The target is an aryl carrier domain-containing protein from Mycobacteriales.

Target sequence: MTASQPDSLTVERIRADIAAALDCSVGDLTRQVVLLDCGLDSMRLVMLVEDWRAAGFDVDFFRLSELSTLGEWEDELASLQG

Starting antibody Fv, with the heavy and light chains each numbered sequentially: VH: QVQLQQSGPGLVKPSGTLSLTCAVSGAPLGFAYLYSWVRQSPGRGLEWIGGILAGGIAYYSPSLKSRVTMSVDQPKNQFSLHLTSVTAADTAVYYCARQGSSSAYWGQGTLVTVSS VL: DIQLTQSPSSLSVSVGDRVTITCRASQAIYKRLAWYQQKPGKAPKLLLYAADNLQSGVPSRFSGSGSGTDFTLTISSLQPEDFATYYCQHVDTISFFGGGTKVEIK

Backbone model:
């Protein structure tokens, strides 16, 4: 691998990770999308949280699980990056 | 209003299996919650045993992990605890709970005594 | 494993006193901490979530502070109904409780 992974959780990375976990196109993701309507379930949520924690982001499972839209997730994840 | 009602035997023989069930009323088992078991021995503090998601993924206290299993029955709106190879040290009041980010609902508690 | 150390283990106090209870985590847990009140024979009652957010119906004399490893529960002016045992809890998919603080009448 010739490039290192960035240390930030950008909107672009968040959407790419969610698209991969939900098996959907990143182009279909907007801030208004309700993630449960796009196939989010408890297993996919746990996988995303664990992957982001492994990458060094202190993501809160309970906090994310109460949010419904991609925009809400993006705002919460941005707040972790200080 | 969410209510949690516990059931199961209050007396278990040493080396046996402690089995408890928690029935949830007022809402279906929700995606956003951990359905947990907590115990409290006489004169001691609260000890988290473990929790299970509605989808069936379970997390267990490292100290009890080898003896505990949990399950969820979505059609019955119930979740259950099984603790194997019990000793007198497992005598406690057992609580079930639904843990969310900003809420927690608790069952009534069941005193389980491990005695011959 | 995360350990939570509560102090003190007990307090003898009078109505009207300011009560401060501390909880220290063995590693950073950010704000993933709850405070509970428990009276004898009753299930625990959630007081605060996410370190400093007051649960609905809990009196404003209860407050919380802290982030990372050091957390505080404060009762600004103790009332007769506040004599109880208080627990902190690290709230994650794997969870732990502190050892408890018994607040007794003097």
């Amino acid at each position: 691998m010739t490039a290192s992974q960035p240390d930030s959780l950008t909107v672009e990375r968040i959407r790419a990770d969610i698209a991969a976990a939900l098996d959907c196109s990143v182009g279909d993701l907007t801030r208004q999308v309700v993630l449960l309507d796009c196939g989010l379930d408890s297993m996919r949520l746990v996988m995303l949280v664990e992957d982001w924690r492994a990458a060094g982001f202190d993501v809160d499972f309970f906090r994310l699980s109460e949010l419904s839209t991609l925009g809400e997730w993006e705002d919460e994840l941005a707040s972790l990056q200080g | 209003q969410v209510q949690l009602q516990q059931s199961g035997p209050g007396l278990v023989k040493p080396s046996g299996t402690l089995s408890l069930t928690c029935a949830v009323s007022g809402a279906p088992l929700g995606f956003a919650y951990l359905y947990s078991w907590v115990r409290q021995s006489p004169g001691r503090g609260l000890e988290w045993i473990g929790g299970i998601l509605a989808g069936g993924i379970a997390y267990y206290s490292p100290s009890l992990k080898s003896r505990v299993t949990m399950s969820v029955d979505q059609p019955k709106n119930q979740f259950s605890l099984h603790l194997t190879s019990v000793t007198a040290a497992d005598t406690a009041v057992y609580y079930c709970a639904r843990q969310g980010s900003s809420s927690a609902y608790w069952g009534q508690g069941t005193l389980v005594t491990v005695s011959s | 494993d995360i350990q939570l150390t509560q102090s003190p283990s007990s307090l003898s106090v009078s109505v009207g006193d300011r009560v401060t209870i501390t909880c220290r985590a063995s590693q950073a847990i950010y704000k993933r901490l709850a405070w509970y009140q428990q009276k004898p024979g009753k299930a625990p009652k959630l007081l605060l979530y996410a370190a400093d957010n007051l649960q609905s119906g809990v009196p404003s004399r209860f407050s919380g502070s802290g982030s990372g490893t050091d957390f505080t529960l404060t009762i600004s002016s103790l009332q007769p109904e506040d004599f109880a045992t208080y627990y902190c809890q690290h709230v994650d998919t794997i969870s732990f409780f502190g050892g408890g603080t018994k607040v007794e009448i003097k």

All structures here come from modelling, and all effects on binding are predictions drawn from those models, not measurements.

The first mutant is heavy I57V, in CDR-H2, where the isoleucine rests against the target's M43. The predicted result is essentially a tie, so the starting design stays. Valine still reaches M43, which suggests that the extra carbon of isoleucine adds little to this hydrophobic contact.

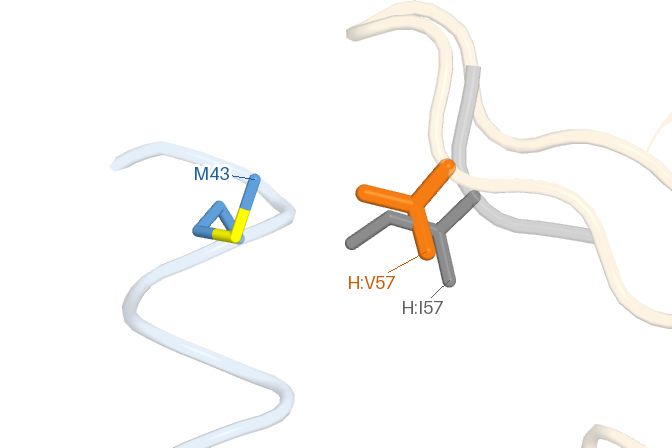
Heavy I57V beside target M43, with the old side chain in gray, the new one in orange and the target in blue. The close-ups each come from a single predicted structure, whose polar contacts are dashed; the text counts only contacts that most of the models share.

In CDR-L3, light D92 forms a salt bridge with the target's R53, and D92E lengthens it while keeping the charge. This is predicted to destabilize the complex, and the aspartate stays. The model cannot place the mutant reliably, so its contacts are unknown. Evidently negative charge alone is not enough, and reach may matter too.

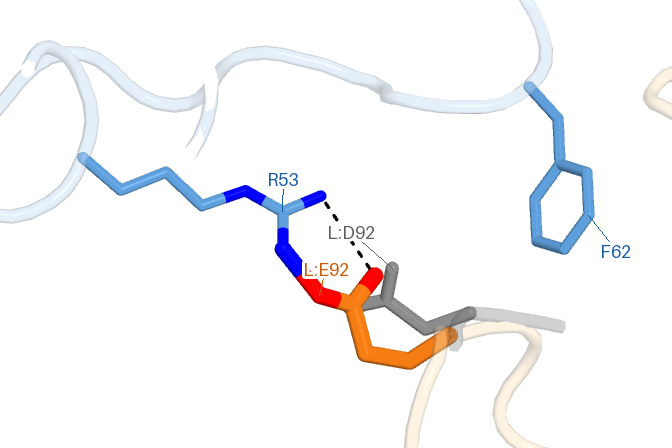
Light D92E with target R53 and F62.

Light D92A instead removes the carboxylate that pairs with target R53. The result is a large predicted loss, and the substitution is dropped. Again there is no trustworthy structure to inspect, but the outcome fits the idea that the salt bridge helps anchor the light chain.

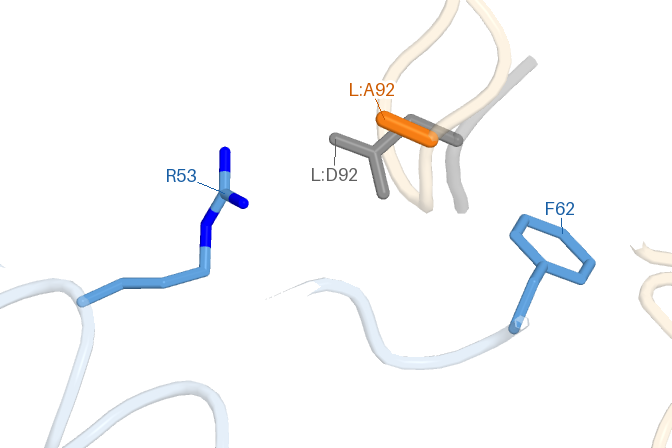
Light D92A with target R53 and F62.

Heavy S101T adds a methyl group to a CDR-H3 serine that lies against the target's F62 and hydrogen bonds to its E66. It underperforms in silico and is set aside. The binding mode is uncertain, leaving the cause open, though branching so close to the backbone may be awkward here.

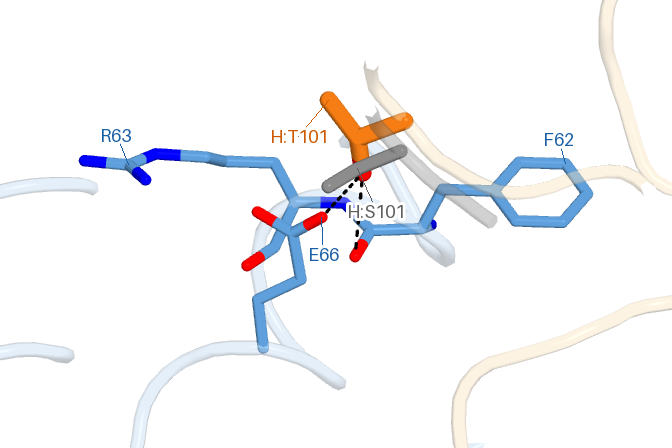
Heavy S101T with target F62, R63 and E66.

Heavy A54F puts an aromatic ring at a CDR-H2 position that has no consistent contact with the target. It brings a predicted gain and becomes the best design so far. The phenylalanine makes no lasting contact either. Elsewhere, heavy I57 now touches target S42, while heavy A32 loses its backbone hydrogen bond to target S65 and heavy Q99 leaves target F62. These shifts do not clearly explain the gain, which may come indirectly from how the loops sit.

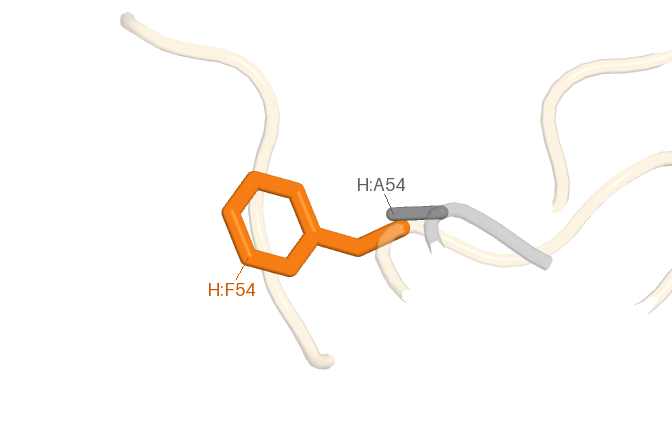
Heavy A54F, with no target residue near enough to be drawn.

With heavy F54 in place, the next mutant combines heavy L29I and light R32K. The CDR-H1 leucine has no regular partner on the target, while the CDR-L1 arginine forms a salt bridge with target D58 and sits near the like-charged target R53. The pair is expected to hurt badly, and neither is kept. Lysine retains the bridge and the nearby positive charge and touches target D60, while heavy I29 remains out of contact. Heavy A32 parts from target E66, and heavy I57 from target S42. The loss cannot be assigned to either substitution alone.

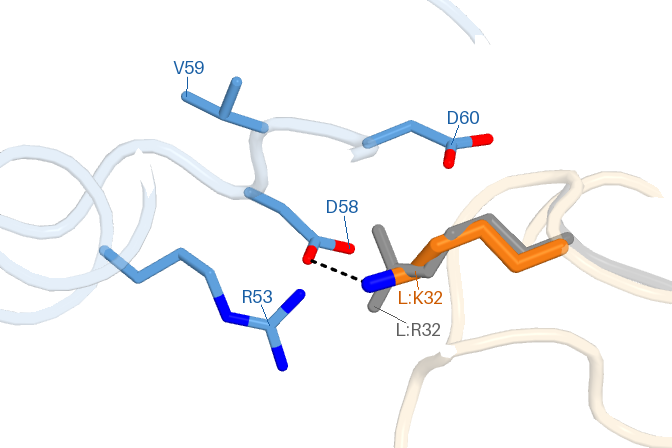
Light R32K with target R53, D58, V59 and D60.

Light R32Q, on its own, neutralizes the side chain that bridges to target D58 and lies close to target R53. It is predicted to destabilize the complex severely, so the arginine stays. Glutamine only grazes the target's R53, V59, D60 and F61. Any relief from repulsion by R53 seems to be worth much less than the lost salt bridge.

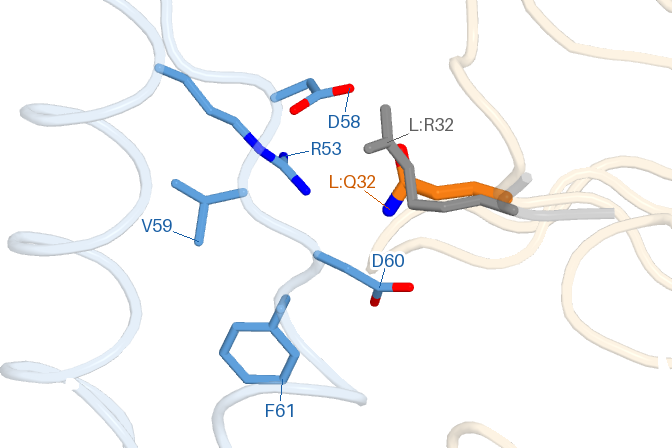
Light R32Q with target R53, D58, V59, D60 and F61.

Light R32I swaps that same partner of target D58 for a branched hydrocarbon. This mutant also underperforms by a wide margin in silico and is discarded. No dependable binding mode emerges, but a nonpolar side chain has little to offer the target's acidic loop around D58 and D60.

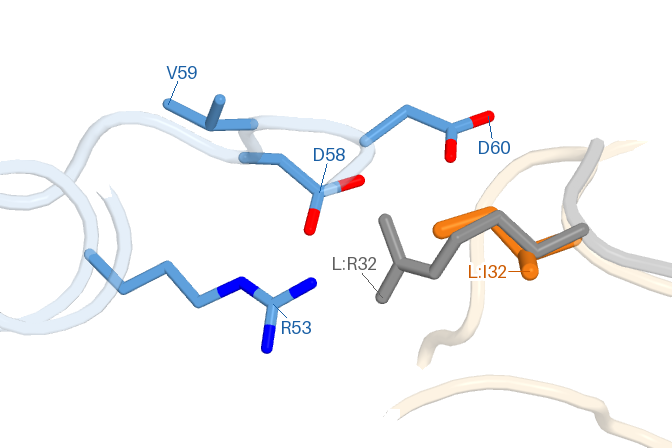
Light R32I with target R53, D58, V59 and D60.

Back in CDR-L3, light T93 leans on the target's F61, and T93P replaces it with proline. A predicted loss follows, and the threonine remains. Proline still meets F61, so the contacts give no explanation. Its rigid ring and missing backbone NH may suit the loop poorly.

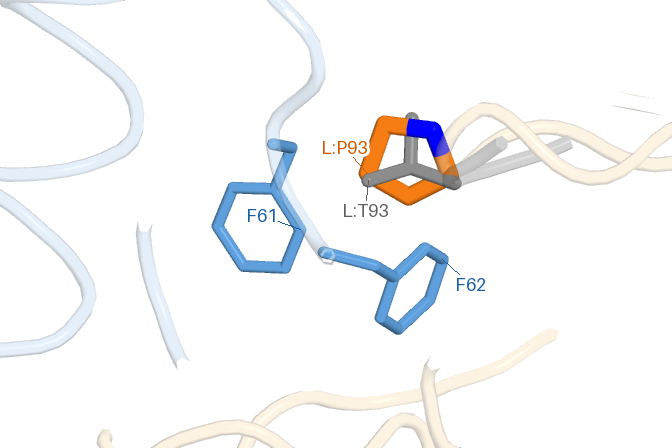
Light T93P with target F61 and F62.

Light Y30E changes a CDR-L1 tyrosine that lies against target D58. It is expected to hurt considerably and is not adopted. Glutamate still touches D58, but now two negative charges sit together, and their repulsion is the likely cost.

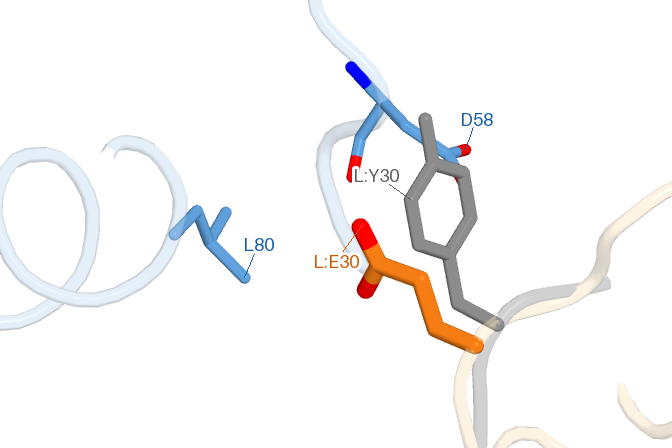
Light Y30E with target D58 and L80.

Heavy L53V and light Y30N come together. The CDR-H2 leucine contacts the target's S42 and F61, and the tyrosine contacts its D58. The double mutant is predicted to stabilize the complex and becomes the best design so far, carrying both substitutions forward along with heavy F54.

Valine keeps target S42 and trades F61 for V46, while asparagine hydrogen bonds to target D58. Heavy A32 moves from the target's S65 and E66 to its F61 and gains a backbone hydrogen bond to its S42. Heavy Y59 forms a hydrogen bond to target E50, and heavy I57 lets go of target S42. A smaller side chain may let the heavy loops settle differently, and an amide is a natural partner for aspartate, but neither substitution is tested alone, so the credit cannot be divided.

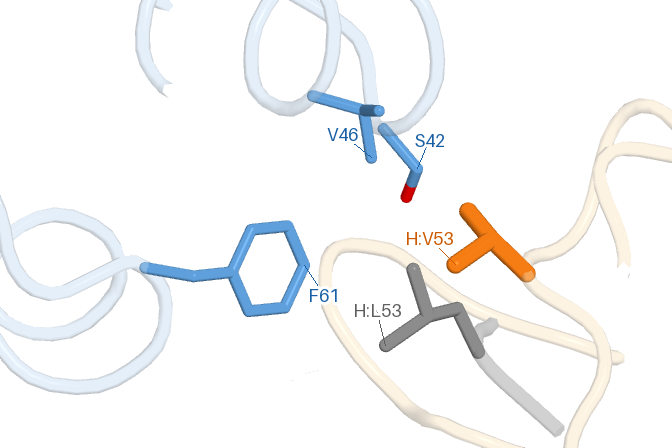
Heavy L53V with target S42, V46 and F61.

Heavy G30L adds a side chain to a CDR-H1 glycine that just brushes target S42. The predicted loss is large, and the glycine is retained. Leucine finds no stable partner, and nearby heavy A32 loses target F61. The loop may need the backbone freedom of glycine to present its other residues.

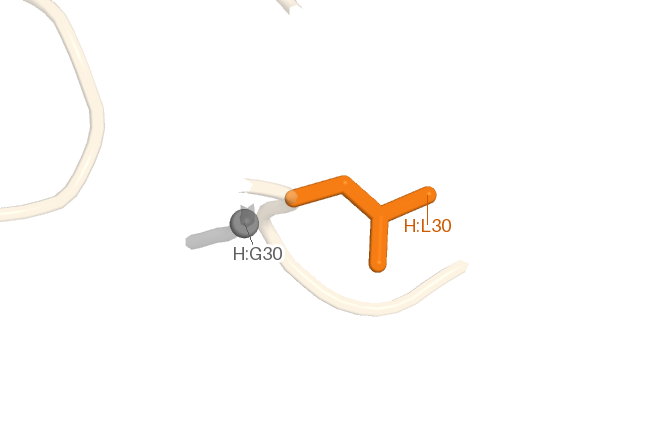
Heavy G30L, with no target residue within drawing range.

Light N30K and light D92F replace, respectively, the asparagine hydrogen bonded to target D58 and the aspartate paired with target R53. Together they are predicted to destabilize the complex sharply, and both are dropped. Lysine makes a salt bridge with D58, and phenylalanine lies against the target's R53 and D60. Heavy A32 loses target F61, and light R32 is no longer close to R53. Given the earlier results at light 92, losing the bridge to R53 is a plausible cause, although the lysine may contribute.

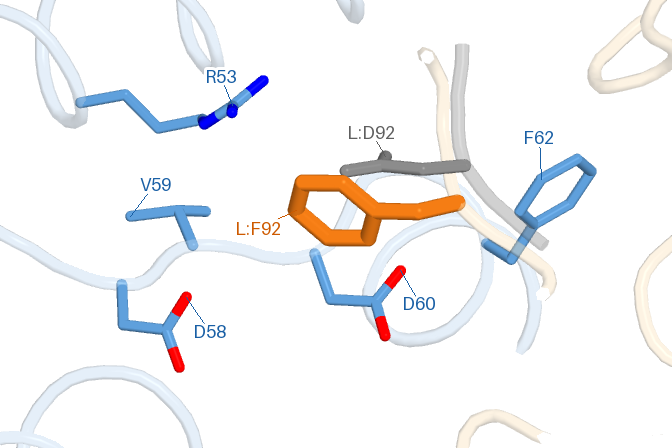
Light D92F with target R53, D58, V59, D60 and F62.

Light D92Y, alone, exchanges the salt bridge partner of target R53 for a ring with a hydroxyl. It underperforms the best design so far in silico, so the aspartate stays. Tyrosine rests against R53 and hydrogen bonds to it, to target D58 and to the backbone of target V59. Light T93 also gains a hydrogen bond to R53. However, light R32, now farther from R53, loses a salt bridge it had formed with target D60, and heavy I57 loses target M43. The new hydrogen bonds apparently fail to repay what is given up.

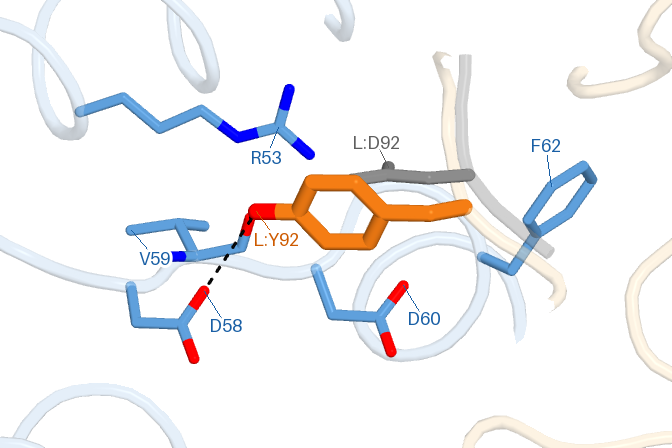
Light D92Y with target R53, D58, V59, D60 and F62.

Heavy S101Y greatly enlarges the serine that touches the target's F62 and E66 and hydrogen bonds to the latter. The prediction is about level, and the serine is kept. Tyrosine spreads over the target's F62, R63 and E66, and heavy A32 regains target S65, but the hydrogen bond to E66 and the bridge from light R32 to target D60 disappear. Gains and losses may cancel. Since tyrosine fits, size alone is unlikely to explain the earlier threonine result.

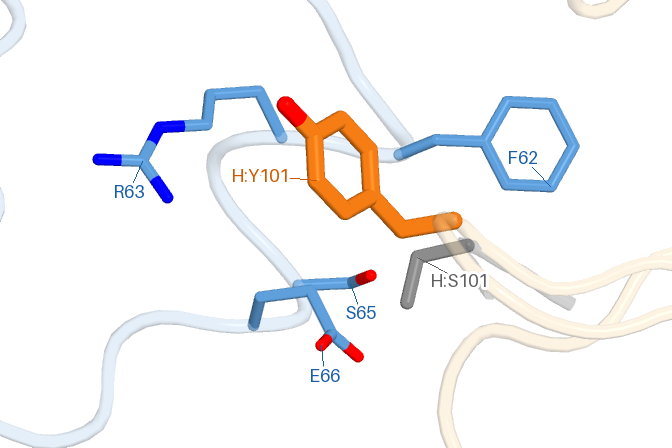
Heavy S101Y with target F62, R63, S65 and E66.

Light T93L puts a larger, nonpolar side chain where threonine meets target F61. It is expected to help and joins the best design so far. The partner is still F61, with no other contacts changing. Leucine probably covers the aromatic ring better, without the backbone restrictions that proline imposes.

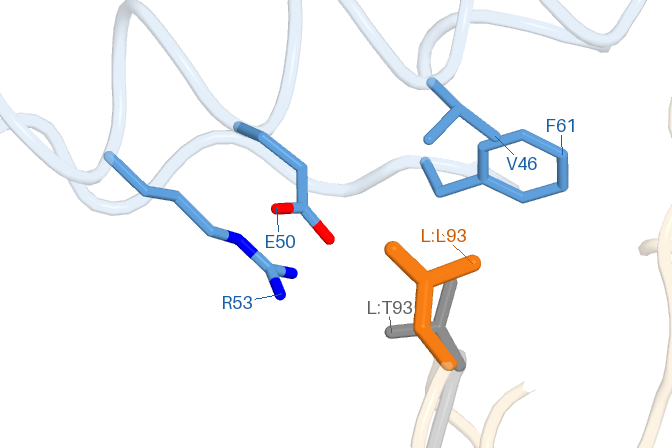
Light T93L with target V46, E50, R53 and F61.

Heavy I57M and heavy G100M introduce methionine into CDR-H2 and CDR-H3. The isoleucine contacts the target's M43 and V46, while the glycine only skims its F62. The outcome is a predicted loss, and neither is carried forward. Heavy M100 reaches the target's S65 and E66, and heavy F54 gains a backbone hydrogen bond to target S42, but heavy M57 merely grazes the target's V46 and E50. Heavy V53, Y59 and S101 also lose their packing against target V46, E50 and E66, respectively. The looser fit may explain the loss, though either substitution could be responsible.

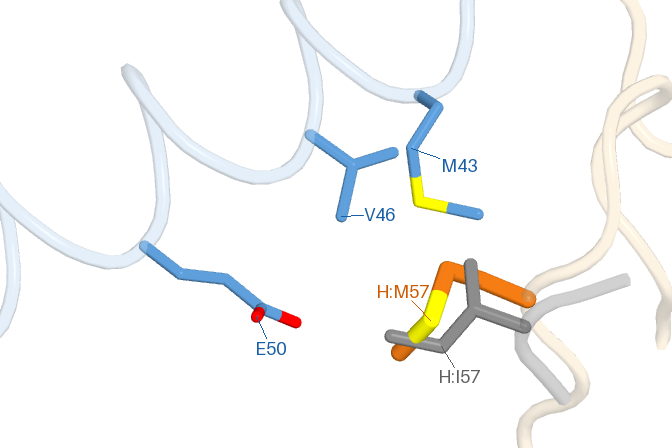
Heavy I57M with target M43, V46 and E50.

The best design overall carries heavy L53V and A54F with light Y30N and T93L. It far outperforms the starting design in silico, and its interface is modelled with confidence.

Final sequence: VH: QVQLQQSGPGLVKPSGTLSLTCAVSGAPLGFAYLYSWVRQSPGRGLEWIGGIVFGGIAYYSPSLKSRVTMSVDQPKNQFSLHLTSVTAADTAVYYCARQGSSSAYWGQGTLVTVSS VL: DIQLTQSPSSLSVSVGDRVTITCRASQAINKRLAWYQQKPGKAPKLLLYAADNLQSGVPSRFSGSGSGTDFTLTISSLQPEDFATYYCQHVDLISFFGGGTKVEIK

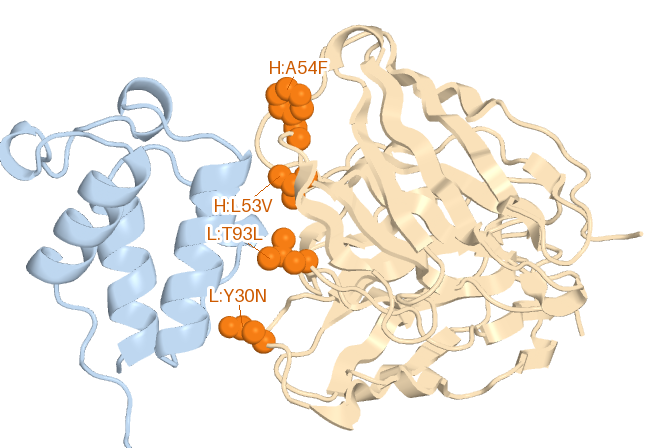
The final complex, with the target in pale blue, the binder in pale orange and the side chains that differ from the start as orange spheres.

For this target, the predictions favor nonpolar side chains over its hydrophobic helical surface. Heavy A32 and light L93 cover target F61, with leucine preferred to threonine or proline at light 93. Heavy L34, heavy S101 and light V91 surround target F62. Heavy V53 and I57 provide compact, branched side chains along the target's S42, M43 and V46, and heavy Y59 adds a hydrogen bond to its E50. Heavy F31, never varied, sits among the target's L36, L40, D41, S42, L45 and S65.

On the charged patch, the predictions favor aspartate at light 92 for target R53 and arginine at light 32 for target D58 and D60. Every replacement tried at those positions fares worse, alone or in a pair. Neutral, polar asparagine is compatible with light 30, although its hydrogen bond to target D58 is not evident in the final model.

Among the heavy chain residues that make little contact, the predictions favor glycine at 30 and phenylalanine at 54, perhaps for loop shape. They argue against an acid at light 30, threonine at heavy 101, and trading the established salt bridges for a greater spread of contacts.